# Fitting a nanobody to a gamma carbonic anhydrase family protein

A lone arginine stands out among the mostly small or hydrophobic residues of this site on a gamma carbonic anhydrase family protein from Actinomycetota. The binder is a nanobody, numbered sequentially along its chain. All structures and binding effects here are predicted by computer; none is measured in a laboratory.

Target sequence: MTEDLATIVGRGCTIGHLAHLEGCTVEDEALVGTGSIVLHEAVIGARALVGAGAVVPGRMHVPPGSMALGTPAKIREGVDTDPLILPGVKTYISRGRTFREQMRRID

Starting nanobody: QVQLVESGGGLVQAGGSLRLSCAASGFTGPIEYTAWYRQAPGKEREWVAAISIFTDRKKYADSVKGRFTISRDNAKNTVYLQMNSLKPEDTAVYYCYVIDAGEYWGQGTQVTVSA

This is the structural model for those sequences.
């Protein structure tokens, strides 16, 4: 049930300002760009990159090390994301509180 | 639509310095990350440096650490690559690369370092 889904954010992720995470999973060391939207049951793979302003549709699985760009996002492979993912603020996994804690720390 | 204009390339003797600029224009969403890549003759394009626009965090390839500095001027929407202590091995076409909601490459600027 989507209303009961927690947003789960792994270790070492960078969550940009105004990013909106709606009951999705963001795996370790991923980057979620500023102003992006990640919808219900989407999975952002480890070390994947979601472009600023991109919209990741519900249930989309972004493979590890790939990019999701655009509105709606399309998966882009073939560019190594490791150099582009800069170490960010670690986030804690918590149900229902991720946006508030992220906004405080990111500021 | 984002347009990227690189400038600042040229011919320089080993040990010299150059400053590359990447001016971004267009009325798109926020530019999150800018990177510099380079491609030497007969080699694959390689990453050089990256900067996060909002956090000002920076990362460099090992081959340029301590010699190159990436920086930004948000008022001009411009990212710079200061290249010091240049070596002949730095000879390449340098490309600006931007990720926002899409991805964009500049046309490249030639840097030639003579012995």
């Amino acid at each position: 049930m989507t209303e009961d889904l927690a947003t789960i954010v792994g270790r070492g992720c960078t969550i940009g300002h105004l990013a909106h995470l709606e009951g999705c999973t963001v795996e370790d060391e991923a980057l979620v760009g500023t102003g992006s939207i990640v919808l219900h049951e989407a999975v952002i793979g480890a070390r994947a990159l979601v472009g600023a302003g991109a919209v990741v549709p519900g249930r989309m699985h972004v493979p590890p090390g790939s990019m999701a760009l655009g509105t709606p996002a399309k998966i882009r492979e073939g560019v190594d994301t490791d150099p582009l993912i800069l170490p960010g603020v670690k986030t804690y996994i918590s149900r229902g509180r991720t946006f508030r804690e992220q906004m405080r720390r990111i500021d | 639509q984002v347009q990227l204009v690189e400038s600042g390339g040229g011919l320089v003797q080993a040990g010299g310095s150059l400053r590359l600029s990447c001016a971004a224009s267009g009325f798109t969403g926020p530019i999150e990350y800018t990177a510099w890549y380079r491609q030497a003759p007969g080699k694959e394009r390689e990453w050089v440096a990256a900067i996060s626009i909002f956090t000002d965090r920076k990362k460099y390839a090992d081959s340029v650490k301590g010699r190159f500095t990436i920086s930004r001027d948000n008022a001009k929407n411009t990212v710079y690559l200061q290249m010091n202590s240049l070596k002949p091995e730095d000879t390449a076409v340098y490309y600006c690369y931007v990720i926002d909601a899409g991805e964009y490459w500049g046309q490249g600027t030639q840097v030639t370092v003579s012995a």

Each mutant is built on and compared with the baseline, the best design so far. The first baseline is the starting nanobody, which has no reliably modelled position on the target.

## K59E/D100W

Q: What comes of reversing a charge in CDR2 and putting tryptophan in CDR3?

A: The mutant underperforms in silico and is dropped. Neither it nor the baseline docks convincingly, so contacts cannot explain the loss.

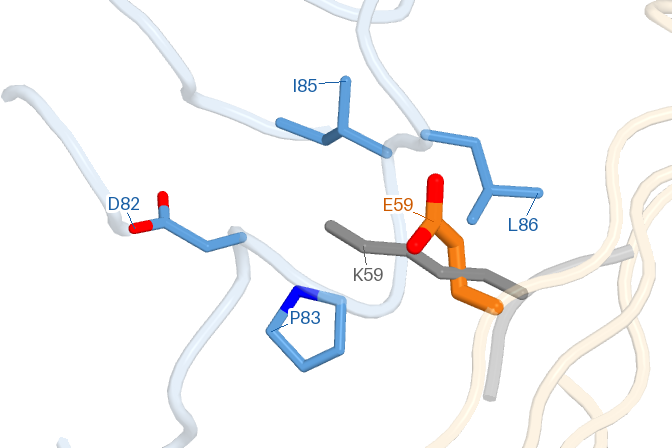
K59E near target Asp82, Pro83 and Leu86, with the old side chain gray, the new one orange and target residues blue. Here and below, any dashes link polar atoms that lie close in one sampled model; some don't hold up in repeat predictions, and the text doesn't count them.

## F54V/E103Q

Q: How does a smaller hydrophobic residue in CDR2 fare alongside an uncharged amide in CDR3?

A: The pair is predicted to be deleterious. The binding mode remains undefined, and the baseline stays.

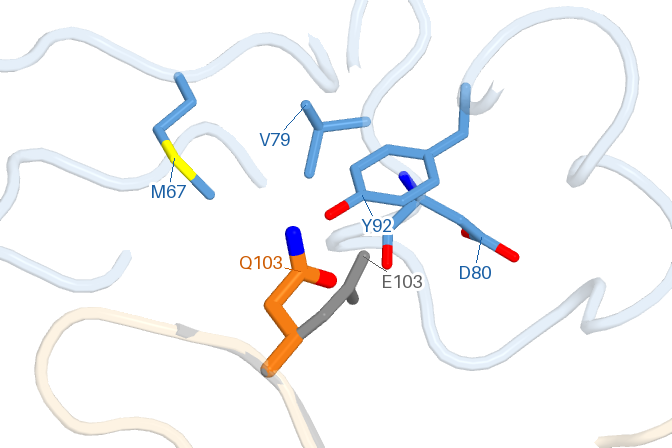
E103Q with target Met67, Val79, Asp80 and Tyr92.

## E32K/F54Y

Q: What about a charge reversal in CDR1 and a hydroxyl on the CDR2 ring?

A: This mutant underperforms in silico and is set aside, again with no dependable interface to interpret.

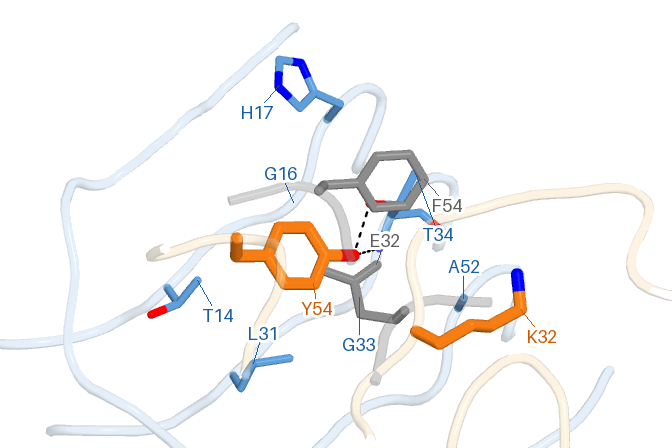
E32K/F54Y with target Thr14, Leu31 and Thr34.

## E32V/F54L

Q: Do aliphatic side chains suit the same positions?

A: Together they are predicted to be deleterious, and neither is kept. The nanobody's placement is too uncertain to suggest why.

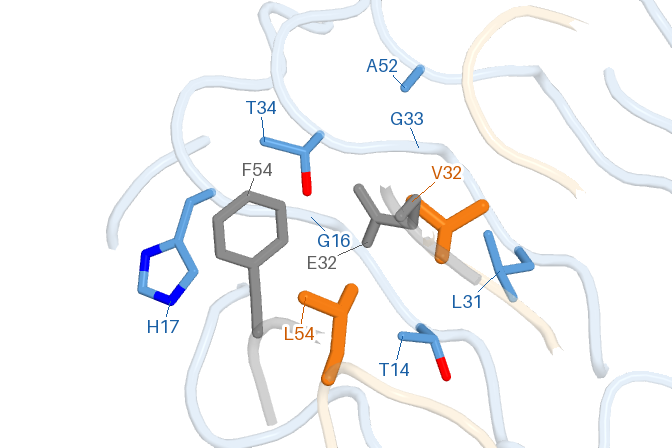
E32V/F54L with target Thr14, Leu31 and Thr34.

## A50Y/I99T

Q: What follows from adding bulk to CDR2 and polarity to CDR3?

A: The mutant underperforms in silico, still without a clear docking position. The starting sequence remains the baseline.

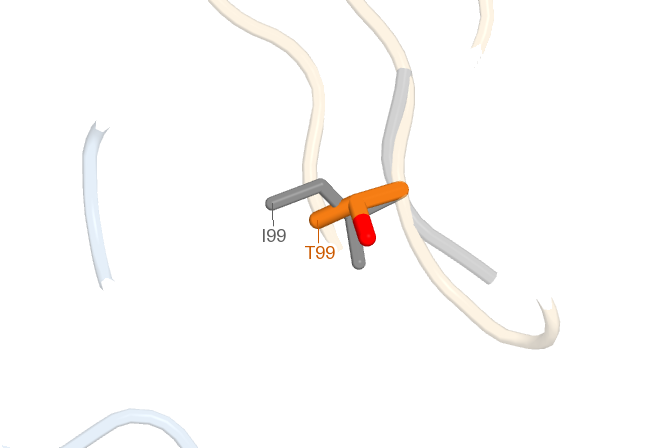
I99T, with no target residue close enough to be drawn.

## Y33I/S52N

Q: What if isoleucine replaces a CDR1 tyrosine and asparagine replaces a CDR2 serine?

A: The mutant far outperforms in silico and becomes the baseline. A defined interface appears, with binder Ile33 resting against the target's helical Leu84 and binder Asn52 grazing target Leu86. A compact hydrophobic side chain may fit beside Leu84 better than tyrosine does, though the credit belongs to the pair.

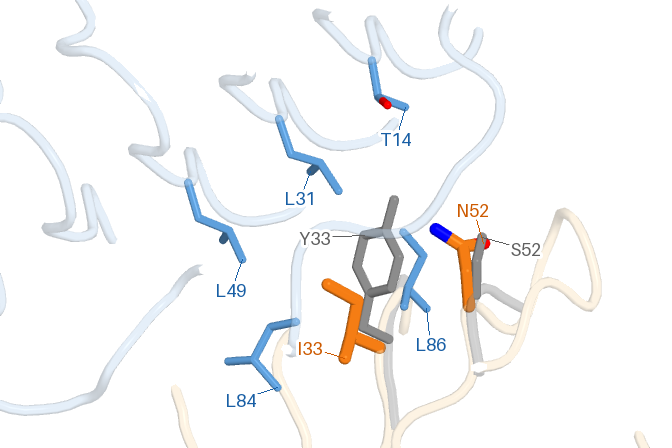
Y33I/S52N with target Leu31, Leu84 and Leu86.

## A50E/I51L

Q: How does CDR2 take a new acid next to a rearranged hydrophobic side chain?

A: The pair is predicted to be strongly deleterious and is discarded. In the baseline, binder Ala50 lies against target Leu86 and binder Ile51 brushes it; the mutant no longer docks reliably. Pressing a charge against leucine is a plausible cause, although I51L may contribute.

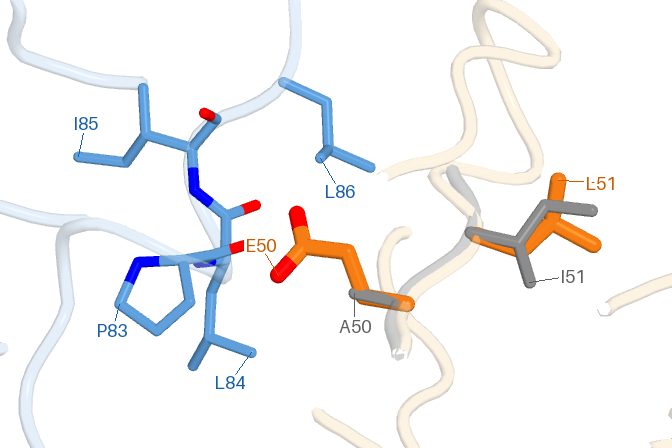
A50E/I51L with target Pro83, Leu84 and Leu86.

## F54I/K59R

Q: What do isoleucine for phenylalanine and arginine for lysine do in CDR2?

A: They are predicted to be beneficial and join the baseline. Binder Ile54 meets target Thr34, as phenylalanine did. Binder Arg59 keeps lysine's hydrogen bond to the target's Asp82 backbone and its packing against Pro83 and Leu86, despite approaching the like-charged target Arg47. Binder Ile33 also reaches target Leu31, so a snugger overall fit may explain the gain.

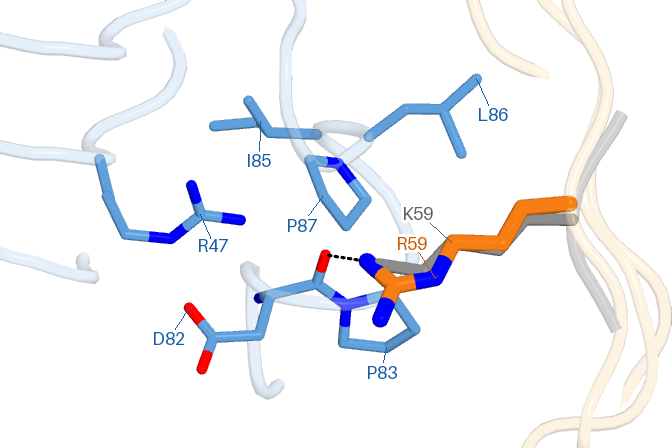
K59R with target Arg47, Asp82, Pro83 and Leu86.

## Y97D/D100N

Q: What happens when CDR3 trades a tyrosine for an acid and an acid for an amide?

A: The mutant underperforms badly in silico, so the baseline stands. Binder Tyr97 had covered target Val79, and binder Asp100 had paired backbone to backbone with target Ala52; now no stable arrangement emerges. Asparagine could make the same backbone bond, which casts suspicion on Y97D without isolating it.

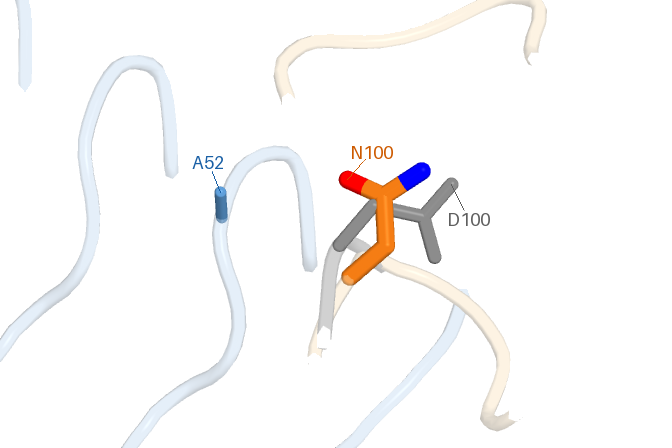
D100N with target Ala52.

## R57G/E103D

Q: What is the effect of removing a CDR2 side chain and shortening a CDR3 acid?

A: The pair is predicted to be neutral and is not carried forward. Binder Gly57 only skims target Leu86 and Pro87, whereas arginine leaned on Leu86, and binder Ile33 loses target Leu31. Binder Asp103 preserves glutamate's salt bridge to target Arg76, the site's lone arginine, and its packing there and against Leu69. Either acid seems able to reach.

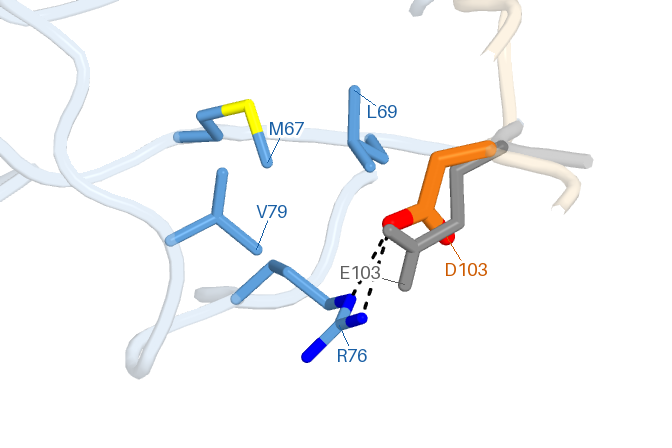
E103D with target Leu69 and Arg76.

## A35G/Y97F

Q: How much do a methyl in CDR1 and a hydroxyl in CDR3 matter?

A: Removing them is predicted to be highly deleterious, and both are retained. Binder Ala35 had lightly touched target Leu84, and binder Tyr97 had rested on target Val79. Those modest contacts hardly explain why the mutant loses its defined placement; these residues may instead support the nanobody's own shape.

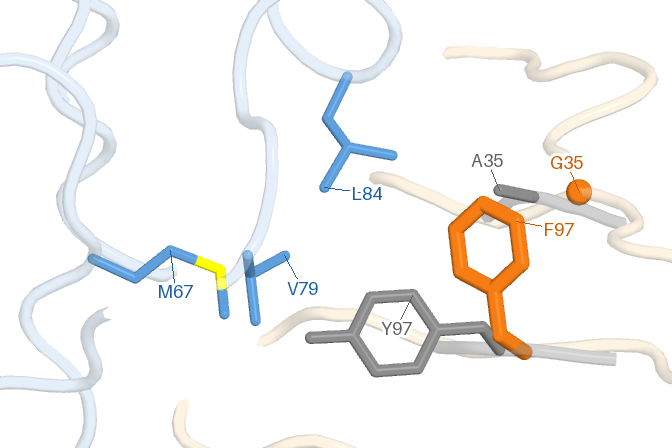
A35G/Y97F with target Val79 and Leu84.

## P30T/A101N

Q: What do polar replacements for a CDR1 proline and a CDR3 alanine bring?

A: The mutant outperforms in silico and is the new baseline. Binder Thr30 touches target Thr34 and Ala52 more lightly than proline did. Binder Asn101 keeps alanine's backbone pairing with target Ala52 and Gly70. It gives up packing against target Ala54 but settles on Gly70, adding hydrogen bonds to Thr71 and the Gly53 and Gly70 backbones. Glycine leaves these loops accessible to an amide, which probably drives the gain, though P30T is not tested separately.

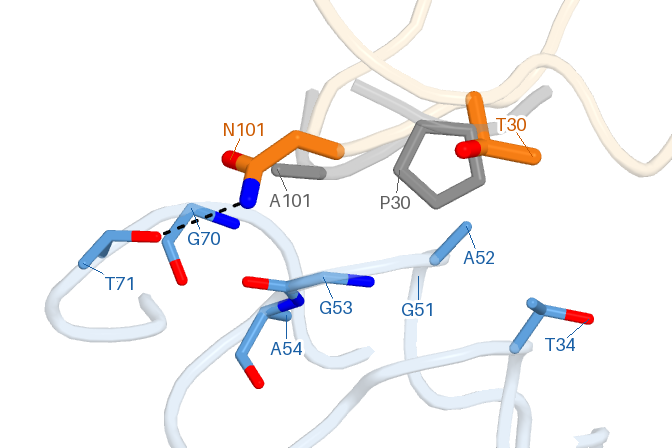
P30T/A101N with target Thr34, Ala52, Gly53, Gly70 and Thr71.

## I99L/N101T

Q: How do leucine and threonine compare with CDR3's isoleucine and asparagine?

A: They underperform in silico and are left behind. Binder Leu99 extends its packing from target Leu49 to Met67 and Leu69, and binder Tyr97 gains target Leu84. Binder Thr101 keeps the backbone pairing and bonds to the target's Ala52 backbone, but loses asparagine's side-chain bonds to Gly53, Gly70 and Thr71. The extra packing apparently cannot replace that polar network.

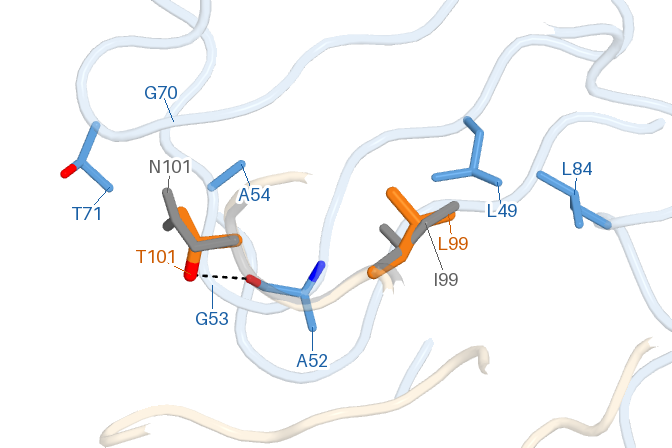
I99L/N101T with target Leu49, Gly53, Gly70 and Thr71.

## G29F/E32D/D100S

Q: What results from a new ring and a shorter acid in CDR1, plus serine in CDR3?

A: The trio is predicted to be beneficial and enters the baseline. Binder Phe29 covers target Ala52 and Gly53, where glycine made no lasting contact; such small residues leave room for a flat ring. Binder Asp32 keeps glutamate's hydrogen bonds to target Thr34 and shifts its packing there from Gly33. Binder Ser100 maintains the backbone bond with target Ala52.

Elsewhere, binder Thr30, Asn52 and Ile54 gain packing against target Thr34, Leu86 and Thr14, respectively. Binder Tyr97 leaves target Val79, and binder Asn101 loses its backbone pairing with Ala52 and its side-chain bond to Gly70. No single mutation can claim the net gain.

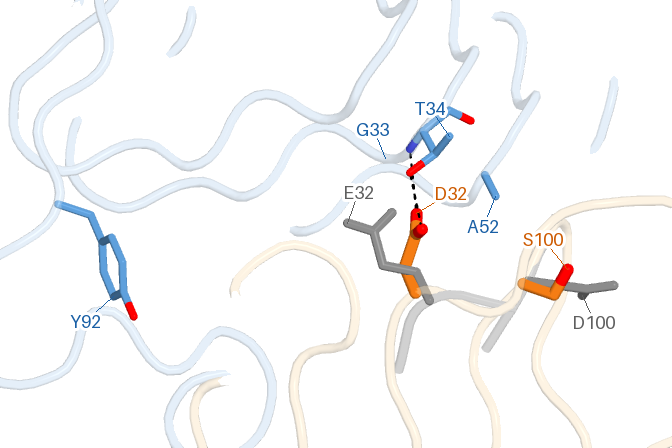
E32D/D100S with target Gly33, Thr34 and Ala52.

## D32L/I54F/S100G

Q: What about leucine in CDR1, phenylalanine back in CDR2 and glycine in CDR3?

A: This mutant underperforms by a wide margin in silico and is dropped. Binder Leu32 contacts target Leu31, Gly33, Gly51 and Ala52 but cannot make aspartate's hydrogen bonds to Thr34, a likely cost. Binder Phe54 keeps target Thr14 and Gly16 but loses Leu31, while binder Gly100 retains the backbone bond to Ala52. Binder Phe29 also lifts off the target, and scattered new hydrophobic contacts do not compensate.

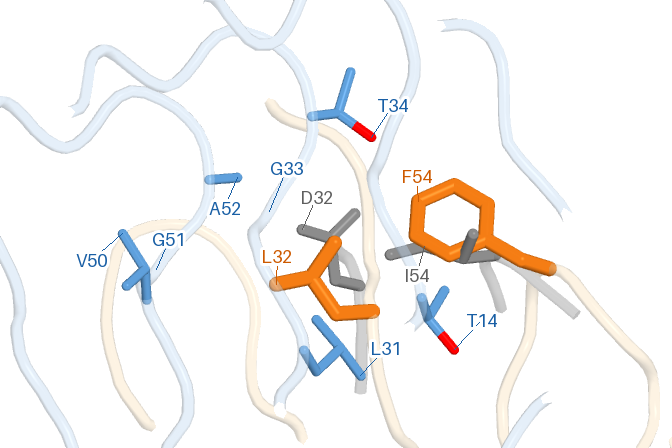
D32L/I54F with target Thr14, Leu31, Thr34 and Ala52.

## F29H/E103I

Q: How do histidine in CDR1 and isoleucine in CDR3 fare?

A: The predicted effect is strongly deleterious, and the baseline holds. Binder His29 touches target Ala52 but no longer Gly53. Binder Ile103 lies against target Met67 and Leu69, forfeiting the salt bridge to Arg76. Binder Asn101 also loses its bonds to the target's Ala52 and Gly53 backbones. The missing charge pair probably matters, but the effects are entangled.

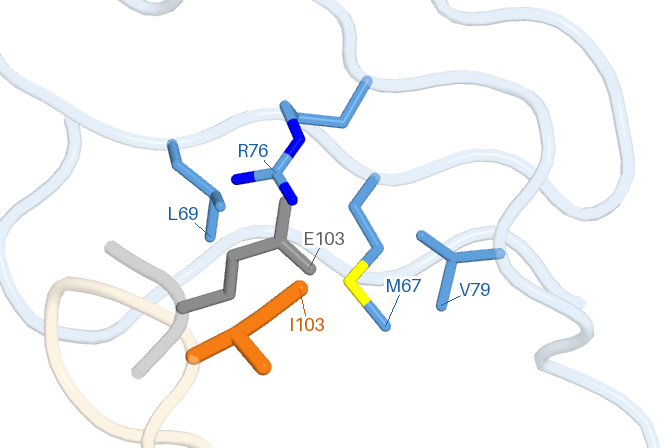
F29H/E103I with target Met67, Leu69 and Arg76.

## The resulting design

The best design is the baseline formed by G29F/E32D/D100S, which also carries Y33I/S52N, F54I/K59R and P30T/A101N. It far outperforms the start in silico and has a confidently modelled interface.

Final nanobody: QVQLVESGGGLVQAGGSLRLSCAASGFTFTIDITAWYRQAPGKEREWVAAINIITDRKRYADSVKGRFTISRDNAKNTVYLQMNSLKPEDTAVYYCYVISNGEYWGQGTQVTVSA

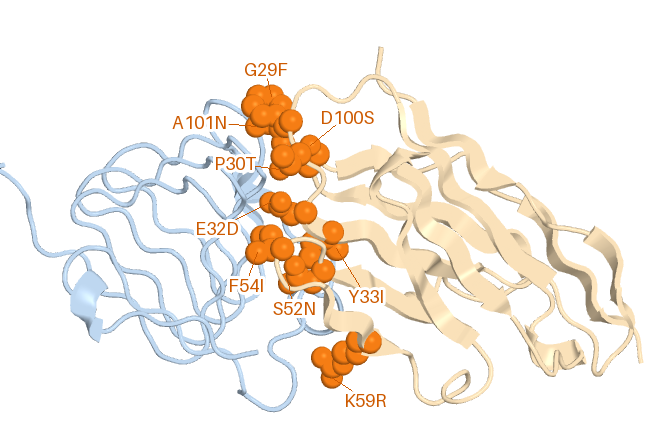
The whole final complex, with the target pale blue, the binder pale orange and side chains that differ from the start as orange spheres.

## What this target wants

The predictions favor polar partners at specific spots: an acid at binder position 103 for target Arg76, aspartate at 32 for target Thr34, and asparagine at 101 for target Thr71 and the backbone around Ala52 and Gly53. Binder position 100 bonds through its backbone.

Around these, they favor close packing. Binder Phe29 covers target Ala52 and Gly53, Ile33 meets Leu84, Ile54 meets Thr14, Gly16 and Leu31, and Ile99 meets Leu49. The binder's framework Trp47 and its Arg59 flank target Pro83, with Arg59 also bonding to the Asp82 backbone and joining binder Asn52 and Arg57 against Leu86.

They disfavor hydrophobic replacements for the binder's acids at 32 and 103, threonine at 101, a charge at 50, and changes to Ala35 or Tyr97. Because every mutation comes with at least one other, these position-by-position preferences remain inferences.